# A nanobody on the helices of a DjlA domain protein

The binder covers a mostly helical surface of a co-chaperone DjlA N-terminal domain-containing protein from Candidatus Sumerlaeota. Alanines, leucines and other hydrophobic residues make up much of this patch, with charged and polar side chains among them.

Target sequence: MDNTTRKLVKLLQFTPDQIYHLFCLALCLTWADGAVSQKEGETLTRLGFGLGLSPEDIQALTENAESAIRETSLADVIAFSLASLKKSLTPEQMSGAKEILRFVAKSDREVPPNEKALLELIEELWKD

Starting nanobody: QVQLQESGGGLVQPGGSLRLSCAASGRTFDTFYTSWFRQAPGKEREFVATAFKLGDLKFYADSVQGRFTVSRDNAKNTVYLQMNSLKPEDTAVYYCAILIIDDSYNVYYYWGQGTQVTVSS

The predicted pose of the binder on its target:
């Protein structure tokens, strides 16, 4: 996460529930194409430090998000997290959340198909 | 209310193909995704595939990846499950389910009645 994005995130003051659902969506982006990789841990760690979280809080959020997906499904976690965030985010927070999710996703021209589809879903659902 | 009607089940030989349909009617505007599940006799219901209404986001169970394809016709409010290279272990009642998120962001599930698929030599 670059310095400009990090400063914006601090000003937006996301609540703990909003941070949890952002972690859920970030994890869904990394698991969307089925492969579990070392990059998912790096992605969630970078997100957590950008939000000003301790390593202990990052680990707990990651474990809770992983557990939520295993106990339900990727599709369910996507649906519940998008609904919760749409309901609770201010317009400024929503714009910032979209930038955060774009930044943590792979942004080269060969973004995996499900990761790309999930980003497009988020952009469309949070348009208004 | 949403009503779901599955169709396309039947008896097929191993290696054969079937196409299931899940037609939705009622309050379908708020559809978020449609999923297929299956349940064999004496077994727990298991996830098969999901198609989201918007975009191309699709998920498959490992046991069907590469053999089954889910697709959606939004004009008909219908989701299809194309099942190729069928095996006896695919024998089950197949159910579709729809997840709806309404304008107040409440989440609802609706289930169909199921359609039987039998793969037998």
């Amino acid at each position: 996460m670059d310095n400009t994005t990090r400063k914006l995130v601090k000003l937006l003051q996301f609540t703990p529930d909003q941070i949890y659902h952002l972690f859920c969506l970030a994890l869904c982006l990394t698991w969307a194409d089925g492969a579990v990789s070392q990059k998912e841990g790096e992605t969630l760690t970078r997100l957590g430090f950008g939000l000003g979280l301790s390593p202990e809080d990052i680990q707990a959020l990651t474990e809770n998000a992983e557990s939520a997906i295993r106990e339900t499904s990727l599709a369910d976690v996507i649906a519940f997290s998008l609904a919760s965030l749409k309901k609770s985010l201010t317009p400024e927070q929503m714009s910032g959340a979209k930038e955060i999710l774009r930044f943590v996703a792979k942004s080269d021209r060969e973004v995996p198909p499900n990761e790309k589809a999930l980003l497009e879903l988020i952009e469309e659902l949070w348009k208004d | 209310q949403v009503q779901l009607q599955e169709s396309g089940g039947g008896l097929v030989q191993p290696g054969g193909s079937l196409r299931l349909s899940c037609a939705a009617s009622g309050r379908t505007f708020d559809t978020f995704y449609t999923s297929w599940f299956r349940q064999a006799p004496g077994k727990e219901r298991e996830f098969v595939a999901t198609a989201f209404k918007l975009g191309d986001l699709k998920f498959y169970a490992d046991s069907v990846q590469g053999r089954f394809t889910v697709s959606r016709d939004n004009a008909k409010n219908t989701v299809y499950l194309q099942m190729n290279s069928l095996k006896p272990e695919d024998t089950a009642v197949y159910y579709c389910a729809i997840l709806i998120i309404d304008d107040s962001y409440n989440v609802y599930y609706y289930w169909g009645q199921g359609t039987q698929v039998t793969v037998s030599s």

All structures and binding outcomes here are computed, not measured. Numbering runs sequentially along each chain and follows no antibody scheme. Edits always refer to the binder, and each mutant is made from and compared with the template, the best design so far.

## The surface around target A75

Q: F59 in CDR2 rests against target A32, L74, A75 and I78. How does F59N alter predicted recognition?

A: It worsens sharply, and no reliable pose emerges. A small polar amide probably cannot replace a ring bridging these hydrophobic side chains.

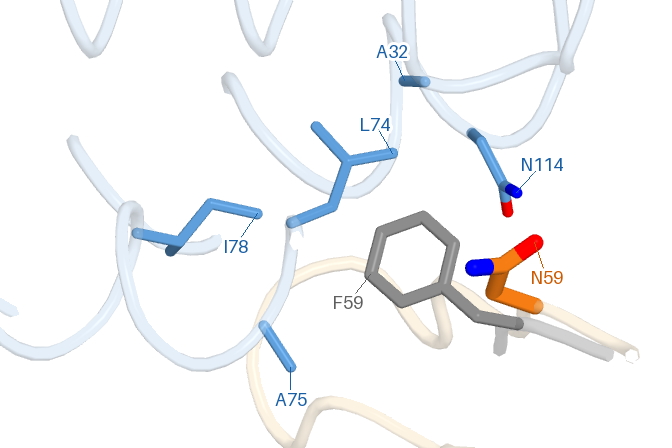
F59N overlaid on the template's pose near target A32, L74, A75 and I78, with the old side chain gray, the new one orange and target residues blue. Each close-up shows one of several predicted models, with close polar atoms joined by dashes; the discussion ignores those that don't recur across predictions.

Q: Binder F32 touches target A79 and L125, binder Y33 touches target A75, and both Y33 and Y109 hydrogen-bond to target D76. Would F32Y+Y33M+Y109E hurt the binder's grip?

A: Yes, predicted binding is far weaker, with no dependable pose. The tyrosine bonds are removed and glutamate may repel target D76, but no single edit can be blamed.

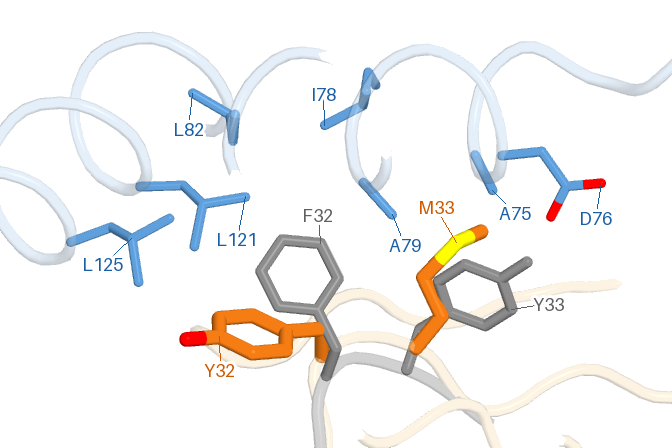
Y33M and F32Y overlaid on the template's pose near target A75, D76, A79 and L125.

Q: Binder Y33 and T50 both meet target A75, Y33 also bonds to target D76, and binder K58 makes a backbone hydrogen bond with target N114. Does Y33K+T50N+K58T make a better binder?

A: No, a much worse one in the prediction, and its placement is uncertain. Charged and amide groups may be poor neighbors for the methyl of target A75, though the edits are not separated.

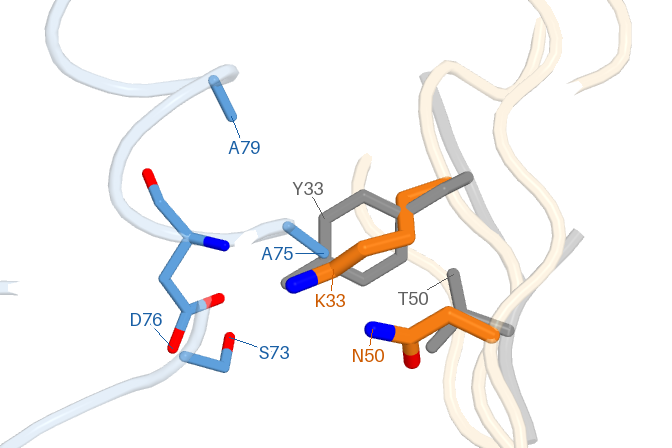
Y33K and T50N overlaid on the template's pose near target A75 and D76.

Q: Binder L57 lies against target N114, A117 and L118, while binder Y33 and T50 cover target A75, with Y33 bonded to target D76. Does Y33M+T50Y+L57I show enhanced affinity?

A: No, predicted affinity is greatly diminished, and no trustworthy pose is found. Crowding by the bulky Y50 is plausible, as are the loss of Y33 and a poor fit for isoleucine.

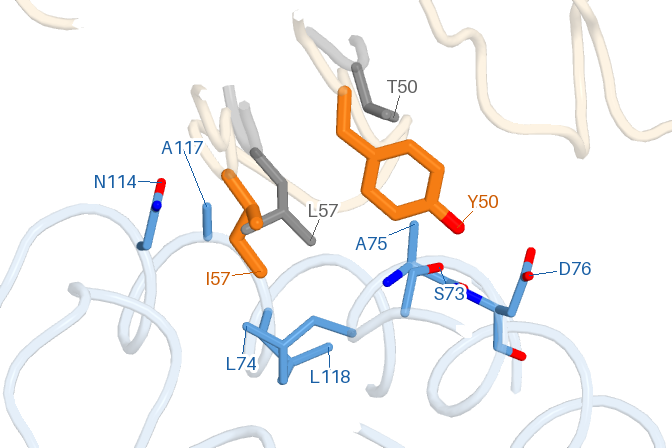
L57I and T50Y overlaid on the template's pose near target A75, N114, A117 and L118.

Q: Binder F59 spans target A32, L74, A75 and I78. Rank F59R against the template: which binds more strongly?

A: The template, by a wide predicted margin; the mutant has no convincing pose. Both a small polar residue and a long charged one fare badly here, suggesting that the site needs hydrophobic bulk.

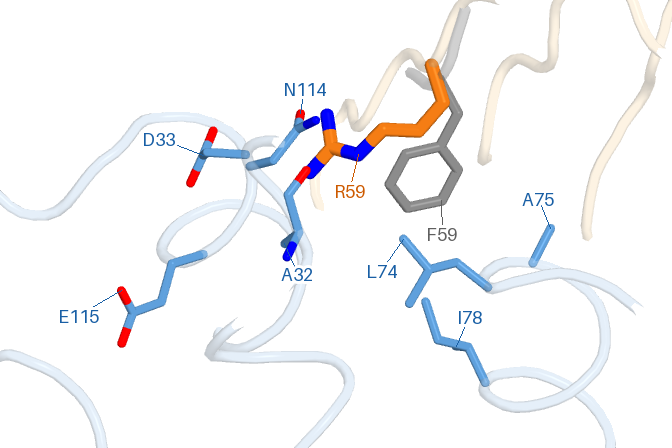
F59R overlaid on the template's pose near target A32, D33, L74, A75 and I78.

## CDR1, CDR2 and target L121

Q: G55 in CDR2 has no lasting contact with the target. How does G55V alter recognition?

A: Predicted recognition improves greatly, and this mutant becomes the template. V55 reaches target A117, E120 and L121, and binder F32 now touches target L121 too. Valine probably buries helix surface that glycine, lacking a side chain, leaves open.

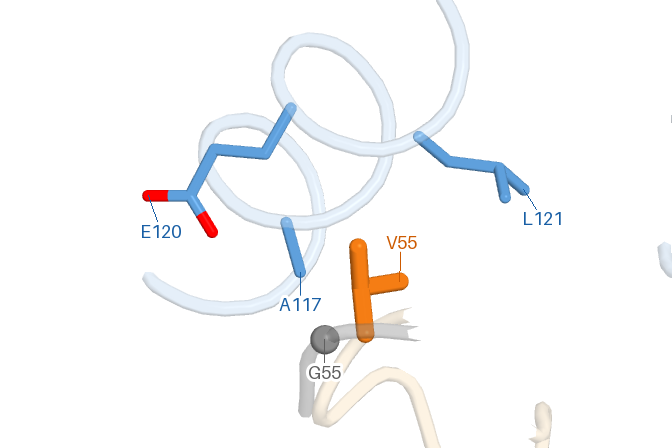
G55V beside target A117, E120 and L121.

Q: F29 in CDR1 makes no consistent target contact. Would F29S hurt the binder's grip?

A: No, binding is expected to hold steady, and the template stays. Serine also remains clear of the target, which likely explains why so large a chemical change matters so little.

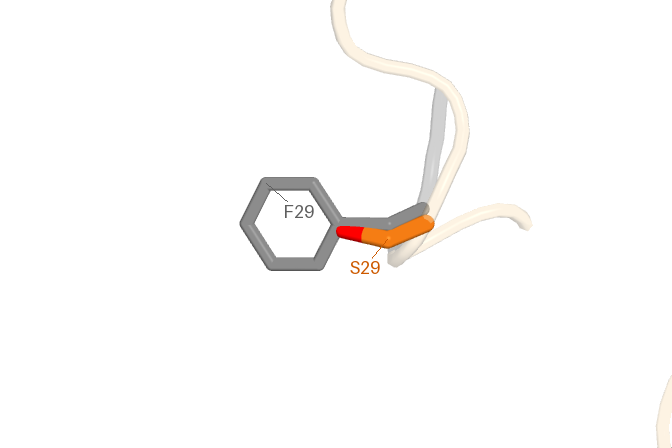
F29S, with no target residue near enough to draw.

Q: F52 in CDR2 contacts target A75, I78 and L121. Does F52V make a better binder?

A: No, a far worse one by prediction. V52 keeps only target L121. Binder F32 picks up target I78 and L82, and binder L54 reaches target L125, but these apparently cannot replace a ring spanning two helices.

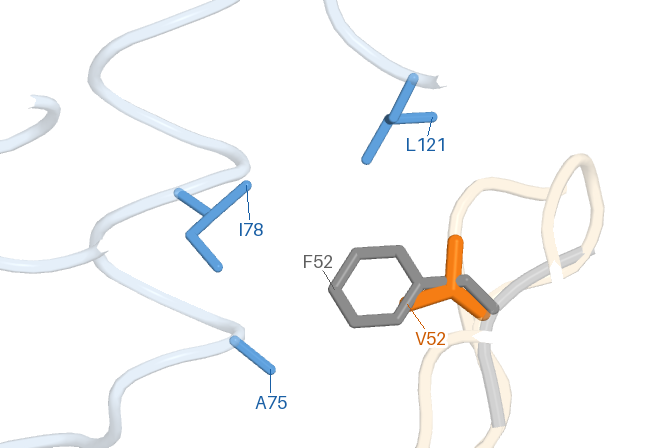
F52V with target A75, I78 and L121.

## The helix face around target A79

Q: Binder F32 meets target A79, L121 and L125, binder L99 sits on target A79, and binder S104 grazes target K87. Does F32L+L99N+S104D show enhanced affinity?

A: No, predicted affinity is comparable, so the template stays. L32 loses target L121, N99 only brushes target A79, and D104 remains marginal. Binder Y105 gains packing with target L125 and hydrogen bonds to it and target K87, while binder I101 leaves target A79 and A83. Gains and losses may cancel.

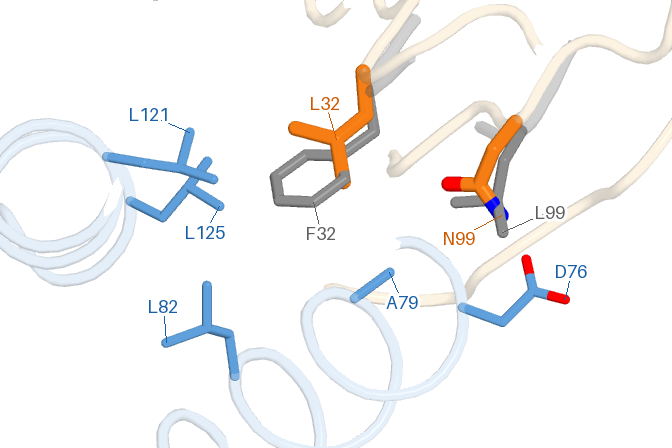
F32L and L99N near target A79, L121 and L125.

Q: Binder T50 touches target A75, binder F52 meets target A75, I78 and L121, and binder Y105 lies along target A83, K86 and K87. Rank T50S+F52Y+Y105V against the template.

A: The template is predicted to bind far more strongly. S50 hardly reaches target A75 and Y52 loses target I78, while V105 keeps its partners. Binder I101 also lets go, although binder F47 and Y109 gain packing. Looser coverage around target A75 is a possible cause, but no edit is isolated.

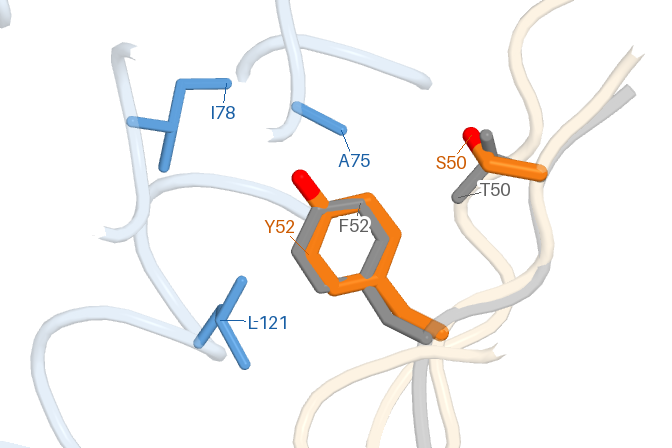
F52Y and T50S near target A75, I78 and L121.

Q: Binder F32 lies against target A79, L121 and L125. How does F32L alone alter recognition?

A: Predicted recognition improves, giving a new template. L32 keeps target A79 and L125 but drops L121. Binder Y105 gains a hydrogen bond to the backbone of target L125, while binder I101 loses target A79 and A83. Leucine may let the loops settle better, though the contacts do not clearly explain the gain.

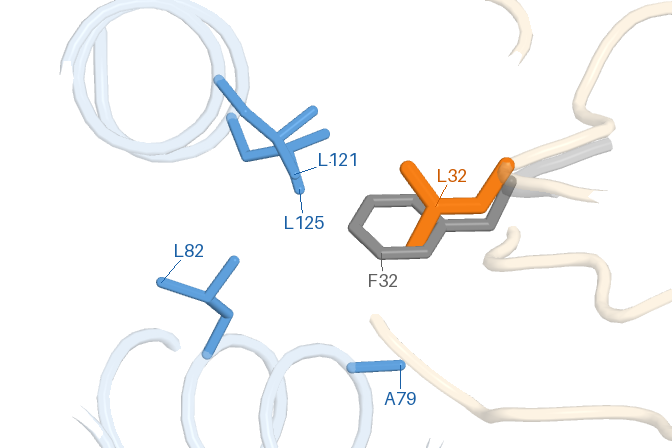
F32L near target A79, L82, L121 and L125.

Q: L99 in CDR3 rests on target A79. Would L99N hurt the binder's grip?

A: Yes, predicted binding weakens. N99 scarcely meets the alanine, and binder V107 loses target F80. An amide probably suits this nonpolar spot poorly, which may have masked the benefit of F32L when the two came together.

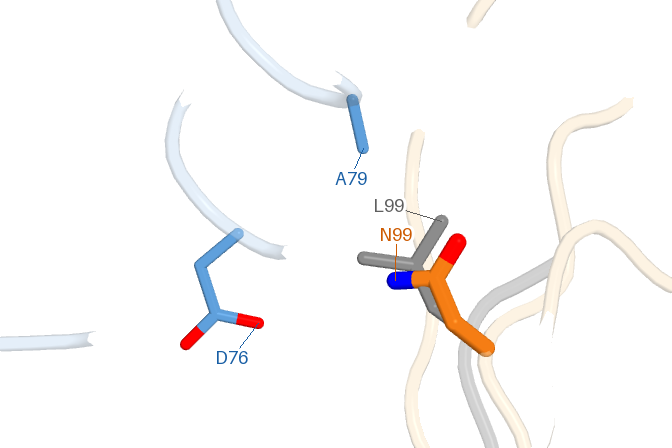
L99N near target D76 and A79.

## Target D76 and its neighbors

Q: Binder Y33 packs against target A75 and A79 and hydrogen-bonds to the target's D76 side chain and A75 and D76 backbone. Binder T50 and F52 touch target A75, and F52 also target L121. Does Y33H+T50Y+F52N make a better binder?

A: No, the prediction is much worse and offers no reliable pose. Losing the F52 ring may contribute, as F52V suggests, but all three edits disturb the same region.

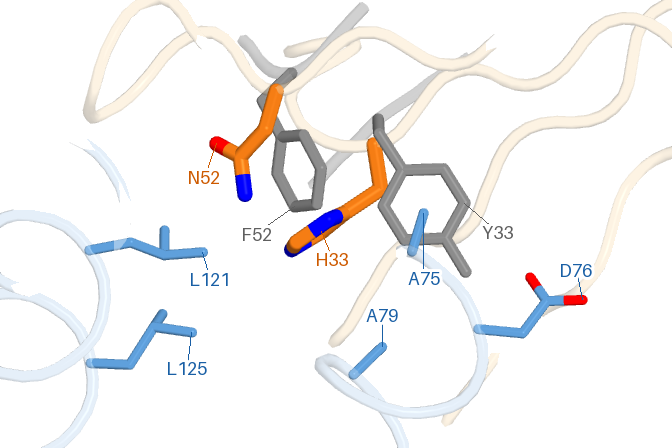
Y33H and F52N overlaid on the template's pose near target A75, D76 and L121.

Q: Binder Y33 covers target A75 and A79, both it and binder Y109 hydrogen-bond to target D76, and binder S104 skims target K87. Does Y33F+S104D+Y109R show enhanced affinity?

A: Yes, predicted affinity is enhanced, and all three edits enter the template. F33 gives up the hydrogen bonds but packs against target A75 and D76, R109 forms a salt bridge with that aspartate, and D104 stays peripheral. The charge pairing is a plausible reason, though it is not tested alone.

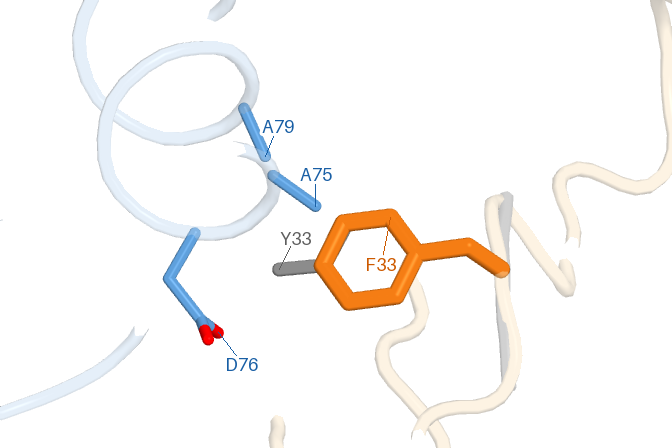
Y33F beside target A75, D76 and A79.

Q: Binder F33 meets target A75 and D76, binder L54 touches target L121, and binder K58 has a backbone bond with target N114. Rank F33Y+L54V+K58S against the template.

A: The template is predicted to bind more strongly. Y33 regains its hydrogen bonds, but V54 and S58 only graze their partners, and binder L99 loses target A79. Weaker CDR2 contact may be responsible, so this does not settle tyrosine versus phenylalanine.

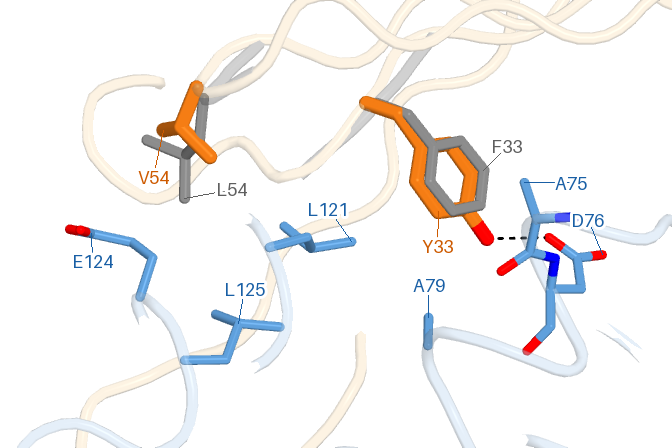
F33Y and L54V near target A75, D76, A79 and L121.

Q: Binder R109 forms a salt bridge with target D76. How does R109K alter recognition?

A: Predicted recognition is essentially unchanged, and the template keeps arginine. Lysine makes the same bridge, suggesting that either positive side chain serves.

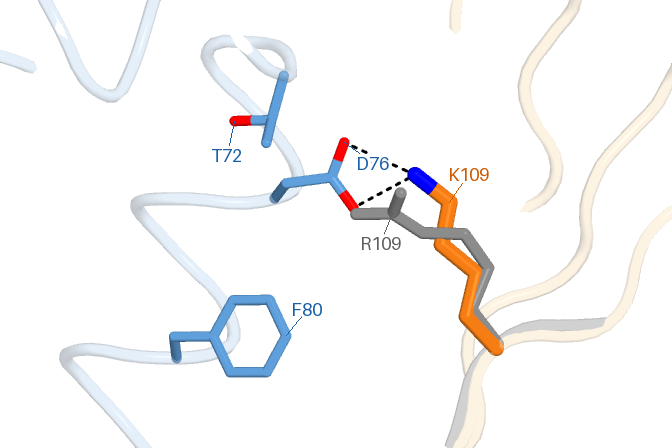
R109K near target T72, D76 and F80.

## The whole interface

The best design carries F32L+Y33F+G55V+S104D+Y109R and is predicted to bind far better than the starting nanobody, with a confidently modelled interface.

Final sequence: QVQLQESGGGLVQPGGSLRLSCAASGRTFDTLFTSWFRQAPGKEREFVATAFKLVDLKFYADSVQGRFTVSRDNAKNTVYLQMNSLKPEDTAVYYCAILIIDDDYNVYRYWGQGTQVTVSS

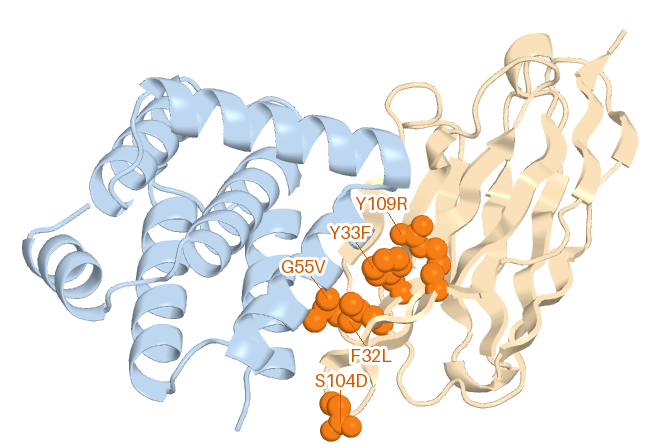
The final complex, with the target pale blue, the binder pale orange and side chains that differ from the start as orange spheres.

The predictions favor hydrophobic coverage of the target's helices. On the binder, that means phenylalanine at 59 against target A32, L74, A75 and I78, phenylalanine at 52 between target A75 and L121, and valine at 55 against target E120 and L121. Leucines at binder positions 32 and 99 suit target A79.

Less directly, they favor an aromatic ring at binder position 33, threonine at 50, and arginine or lysine at 109 facing target D76. Binder L54, L57 and Y105 extend the covered surface, although none is tested alone.

The predictions argue against polar or charged replacements for binder F59, shrinking F52, and an amide in place of L99. Tyrosine at 50 and glutamate at 109 also warrant caution, though they appear only alongside other edits.